Designing a nanobody against tRNA-specific adenosine deaminase

Our target is tRNA-specific adenosine deaminase from Enterobacterales: MTVCTDQYWMHYALELAHYACKQGEVPVGAVLIQKNKIIAEGWNQPISQNDPTAHAEIMALRKGGKVLKNYRLLNTILYVTLEPCLMCVGAMMHSRITRLVYGAKDRKTAVVSTFFKKIDYLQMNHNIKIDSGILADECREILNKFFLTCRNKKFII

The nanobody we start from is: QVQLQESGGGLVQPGGSLRLSCAASGSISSNYTVGWYRQAPGKQREPVAISSFRGSTNYAEPVKGRFTISRDNAQNKVYLQMNSLKPEDTAVYYCWLIQPGTPAQSWGQGTQVTVSS

Structure prediction before any mutation:
């Protein structure tokens, strides 16, 4: 029985987002799943790693490649708590993941909703299935709390 | 590399309780994620409970409120307390862990739990 499997894995991605939050990072978490098993974990780390590309998705995809011993991550699902940015969408396309599931929309950029429509129009992304809104309220709340704290402490970049 | 062995399965009546134990052959760290999966006859293995590397727990919806995962890192053991058991909980239960920062994952051999009147 696989009822509520997407919610289960998004809850785990939220645990990774909470960890990023405690490290002073924007709280985004990601988990790569294959056949109901965790293949790789990622959380946002650009500040702690001095690496502008160290997003939760990138960290999960890189570790997934090492675990599967293949840069193509076939038959995998990437769960991420926030709508991915353009860089991470490109990485997902290169990695050949089967499905993207994200929680909260990023209303500032709306990258997935805008970019994938254009990619679909150009017939470039007919392999990645996209679902959104899984635990969206919880995913949004952790971000809202983080940015409220940053407003009070001036942690905003 | 880490070997896992489950115990504590068996036959129990509905409403009963069981405590599964998982012994690890090597040291486990508080920063490991540990968990339990189960596989009912004819179905895929599915997650049941996870104790994350930061110490929080998450449960699959059918077992929430009835099952409790815990760990004893000093004894290299992971536990699953199963209360208010239902026939739908009948499955082979597997212990599992993942070591953060590496590709290493470990699975146990499984222990049978049967809930039947």

The site combines a target helix, bearing Y8, H11, Y12, E15 and Y19, with the loop at N36 and a strand running from K37 to W43. The nanobody's CDR2 lies against the helix, while framework and CDR3 residues meet the loop and strand. Numbering is sequential along each chain and follows no antibody scheme.

Every structure and every change in binding here is a computational prediction, not an experimental observation. Each round mutates the current lead, the best design so far.

Round one makes S56->N in CDR2, and predicted binding is far weaker. The serine hydrogen-bonds to target E15, but the variant cannot be placed on the target with confidence. The larger amide may not fit there, although we have no contacts to check that against. We keep the starting design.

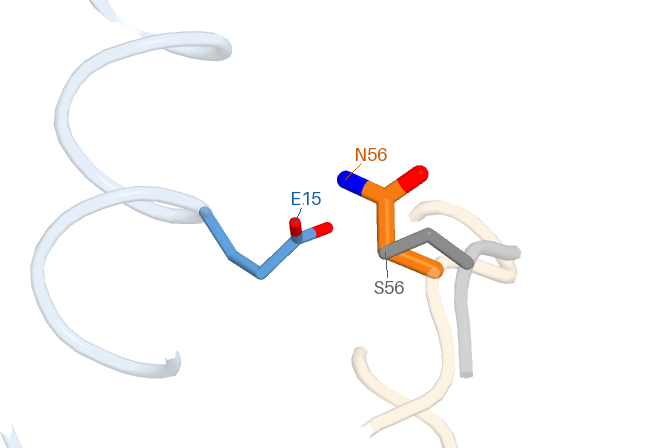
S56->N is overlaid on the earlier pose beside target E15, with the old side chain gray, the new one orange and the target blue. Throughout, dashed lines are the polar contacts of just the one model drawn; a bond that most other predictions lack is treated as absent in the text.

Round two pairs V34->M in CDR1 with S52->T in CDR2, and predicted affinity rises. Position 34 has no lasting target contact either way. At 52, serine only grazes target Y12 and E15, whereas threonine, with its extra methyl, rests against both and hydrogen-bonds to E15. Binder S56 loses its own bond to that glutamate, and binder P100 gains contact with target W43. Threonine looks the likelier contributor, but it is not tested alone. Both mutations carry forward.

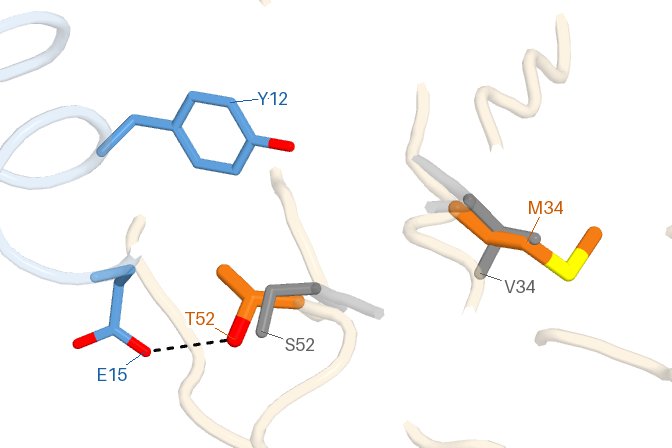
S52->T and V34->M are shown with target Y12 and E15.

In round three, I50->T in CDR2 joins W96->F and I98->V in CDR3, and the variant comes out far behind in the prediction. In the current lead, I50 covers target Y8 and Y12, W96 meets target I38, and I98 meets target E41. Shrinking all three plausibly removes too much hydrophobic surface, though no reliable pose emerges to confirm it. None is kept.

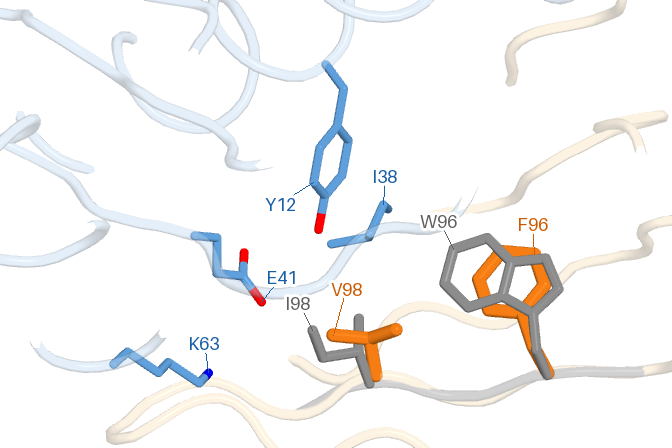
I98->V and W96->F are overlaid on the earlier pose near target Y12, I38, E41 and K63.

Round four changes one CDR3 residue, P100->L, and predicted affinity is much higher. Proline touches target W43; leucine keeps that contact and also reaches target Y19. Here the credit belongs to a single mutation. A longer, branched hydrocarbon probably fills the space by these two aromatic rings better, and removing proline may also let the loop relax. This becomes the current lead.

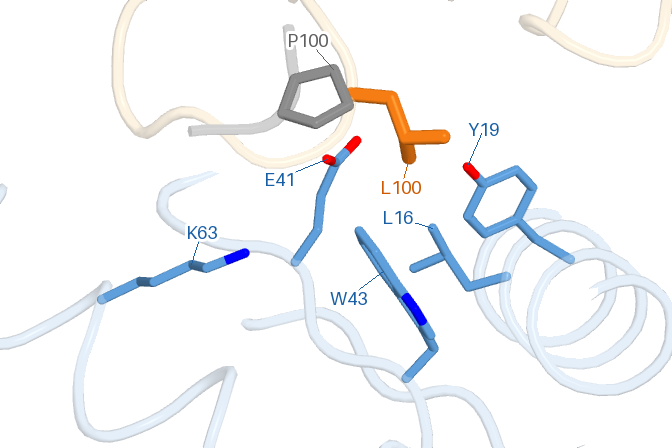
P100->L is shown among target L16, Y19, E41, W43 and K63.

Round five combines S29->G and T33->S in CDR1 with I98->R in CDR3, and comes out ahead in the prediction. Position 29 stays off the interface, and position 33 gives up its hydrogen bond to target Y12. Where isoleucine simply leans on target E41, arginine forms a salt bridge with it and hydrogen-bonds to the backbone of target I38. A long, positive side chain seems well matched to this strand, though its share of the gain is not isolated. We adopt all three.

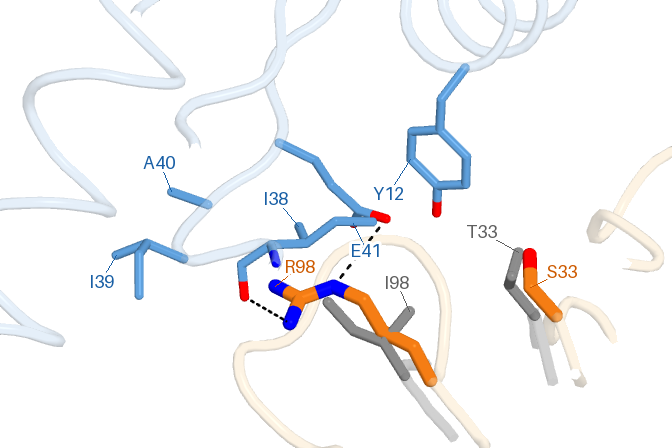
I98->R and T33->S appear with target Y12 and the strand from I38 to E41.

Round six tries Y59->F in CDR2, and predicted binding is about the same. Either ring only brushes target Y8, so the hydroxyl appears to matter little. The current lead keeps its tyrosine.

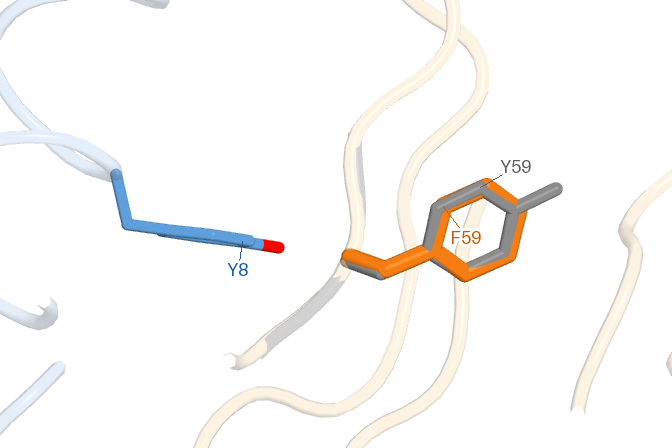
Y59->F is shown beside target Y8.

Round seven makes R54->G and Y59->W in CDR2 and R98->D in CDR3, and predicted affinity falls sharply. The variant has no dependable pose. In the current lead, R54 forms a salt bridge with target E15, as R98 does with target E41. Removing one positive charge and reversing the other probably suits these glutamates poorly, and we cannot separate out the tryptophan's effect. The set is dropped.

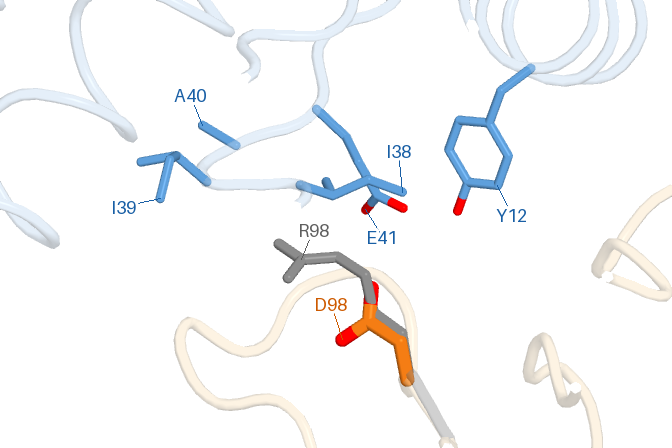
R98->D is overlaid on the earlier pose near target Y12 and I38 to E41.

With N31->S in CDR1, round eight leaves predicted affinity essentially unchanged. Asparagine only skims target Y19, and serine makes no consistent contact, so there seems little to lose. We stay with the current lead.

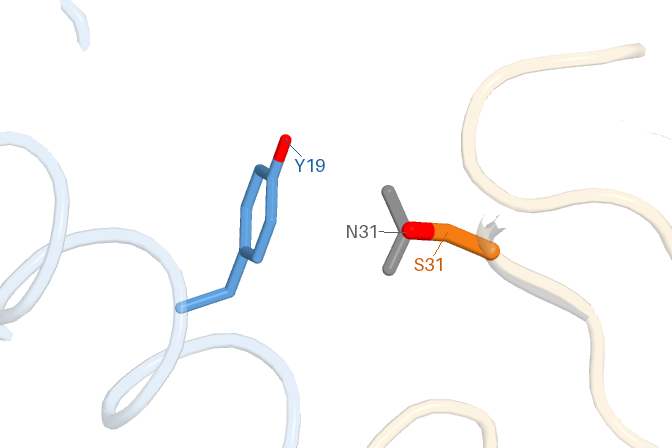
N31->S is shown near target Y19.

Round nine brings I50->Y and F53->V in CDR2 together with P103->L in CDR3, and the result is less likely to bind, by the model. Tyrosine adds hydrogen bonds to target H11 and the helix backbone, and leucine reaches target K63, K66 and V67. But where F53 spreads across target Y12, E15, L16 and Y19, valine scarcely reaches Y19. Binder W96 also loses contact with target I38. These losses may outweigh the additions, so new contacts alone do not guarantee progress. Nothing carries forward.

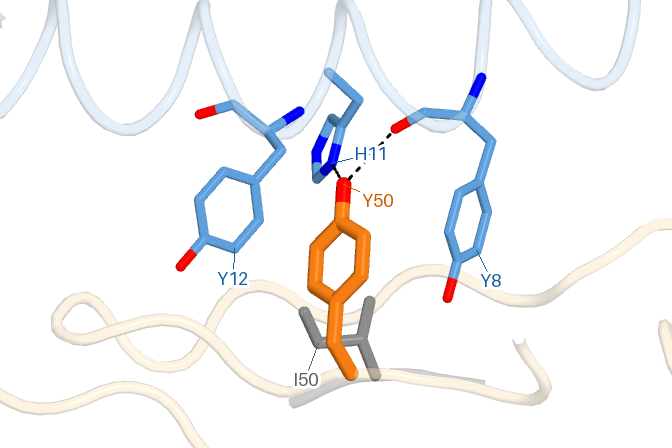
I50->Y is shown with target Y8, H11 and Y12.

Round ten tests F53->S with P103->G, and predicted binding is much weaker. The small, polar serine loses phenylalanine's whole footprint on the helix, and binder I50 comes away from target Y8. Position 103 makes only glancing contacts before and after. The missing ring is the natural suspect, although glycine could also loosen CDR3. The current lead stands.

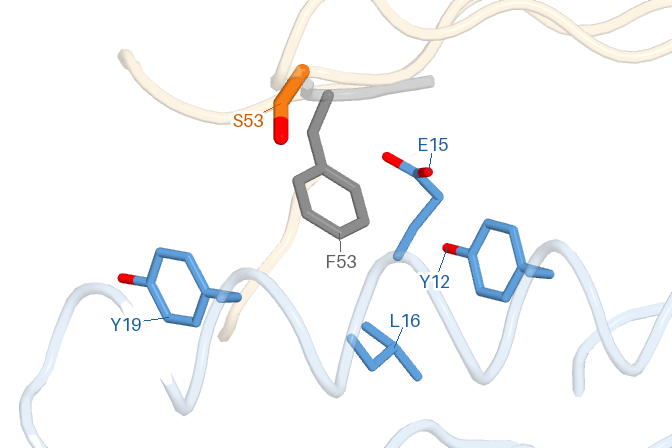
F53->S is shown against target Y12, E15, L16 and Y19.

Round eleven alters CDR2 with T52->G, R54->W and Y59->H, and predicted affinity is far lower. Glycine loses threonine's hydrogen bond to target E15. At 54, tryptophan lies along target E15, H18 and K22 and makes new hydrogen bonds, but it cannot replace the salt bridge. Position 59 remains marginal. Poorer pairing with the glutamate is a reasonable explanation, even though binder S56 regains its bond there. We discard these mutations.

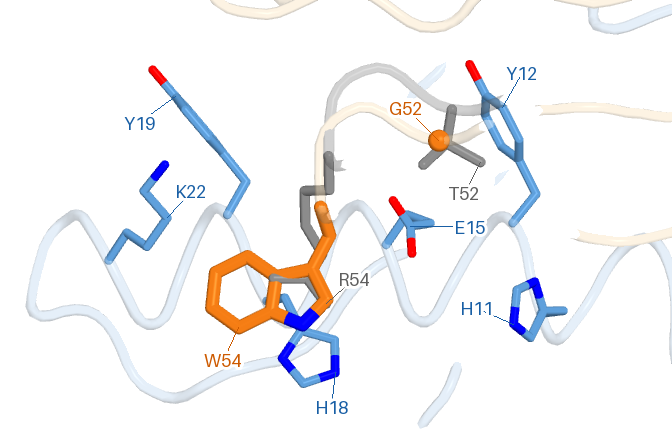
R54->W and T52->G appear along the target helix, including E15, H18 and K22.

In round twelve, N31->I and F53->Y leave the design far behind in the prediction. Position 31 still hardly meets target Y19. Tyrosine at 53 keeps target E15 and Y19 and adds a hydrogen bond to the helix backbone, but no longer covers target Y12 and L16. Binder R98 also loses its bond to target I38. Perhaps the hydroxyl displaces the ring from its hydrophobic seat, though the isoleucine may contribute too. Neither is retained.

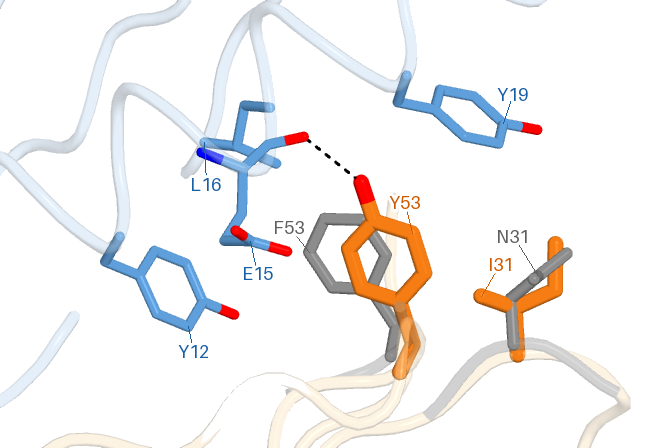
F53->Y and N31->I are shown with target Y12, E15, L16 and Y19.

Round thirteen makes R98->N and G101->A in CDR3, and predicted affinity falls. Asparagine hydrogen-bonds to target Y12 and E41, but lacks arginine's salt bridge and its reach to target I38. With alanine, the backbone bond from position 101 to target E41 disappears. Either change could loosen the hold on the strand, and we keep the current lead.

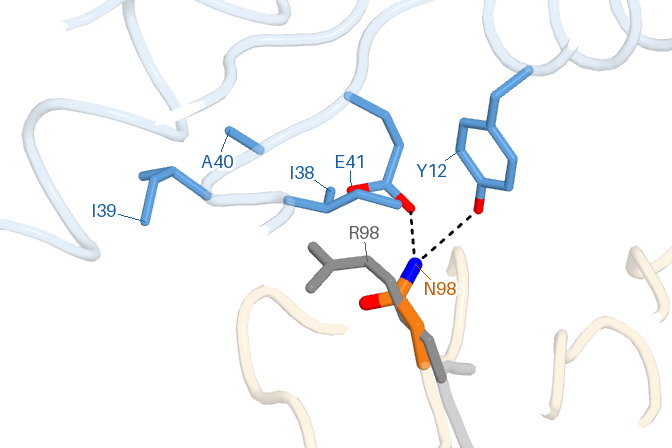
R98->N is shown beside target Y12 and I38 to E41.

Round fourteen combines F53->M in CDR2 with Q99->D and Q105->M in CDR3, and by the model the variant is far less likely to bind. Of phenylalanine's partners, methionine retains only target Y19. Position 99 loses a faint contact with target E41, which aspartate might repel. The hydrogen bonds from binder positions 105 and 98 to the backbone of target I38 both vanish. With helix and strand both affected, we cannot single out a cause. All three are set aside.

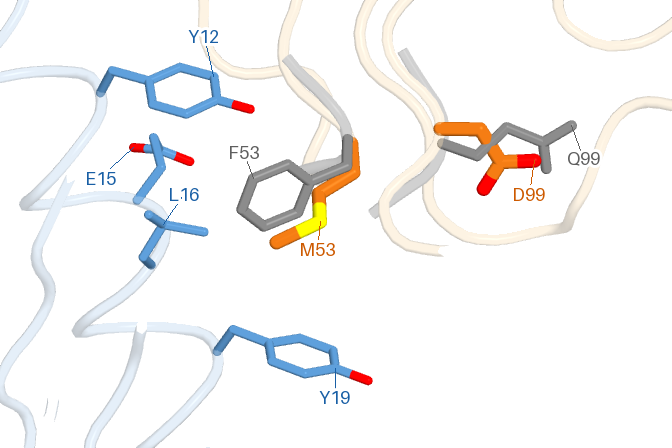
F53->M and Q99->D appear with target Y12, E15, L16 and Y19.

Round fifteen makes N58->G in CDR2, and the two designs come out about level in the prediction. Asparagine sits against target Y8 and H11, while glycine keeps just a trace of contact with Y8. Binder Y37 gains a hydrogen bond to the backbone of target N36, which may compensate, or the lost contacts may count for little. The current lead is unchanged.

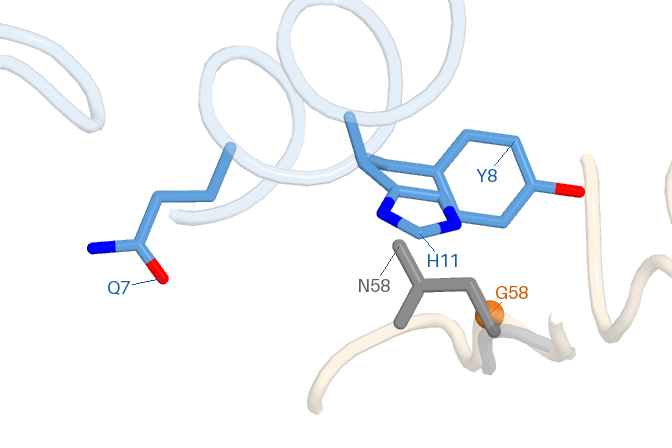
N58->G is shown with target Q7, Y8 and H11.

The best design overall is therefore the one from round five, carrying S29->G, T33->S, V34->M, S52->T, I98->R and P100->L. Its predicted binding is far stronger than the starting design's, and its interface is modelled with confidence.

Its sequence is: QVQLQESGGGLVQPGGSLRLSCAASGSIGSNYSMGWYRQAPGKQREPVAISTFRGSTNYAEPVKGRFTISRDNAQNKVYLQMNSLKPEDTAVYYCWLRQLGTPAQSWGQGTQVTVSS

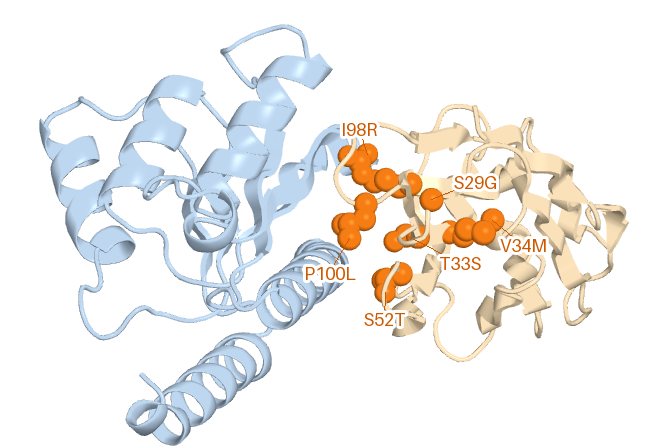
The whole complex shows the target in pale blue and the nanobody in pale orange, with mutated side chains as orange spheres.

So what does this target want? Along its helix, the predictions favor hydrophobic cover: binder I50 against target Y8 and Y12, and phenylalanine at 53 spanning target Y12, L16 and Y19. Leucine at 100, touching target Y19 and W43, is the clearest single gain. They also favor polar partners for the target's glutamates, with binder T52 and R54 at E15, and binder R98 and the G101 backbone at E41. Binder R98 and Q105 hydrogen-bond to the backbone of target I38, with binder W96 alongside, while the small S56 bonds to target H11.

The predictions argue against asparagine at 56 and, from combined mutations only, against replacing F53, giving up either of those arginines, or shrinking positions 50, 96 and 98 together. Binder positions 31, 58 and 59 tolerate the single changes tried. Above all, the predictions favor keeping the helix's aromatic surface covered and both glutamates paired with positive charge.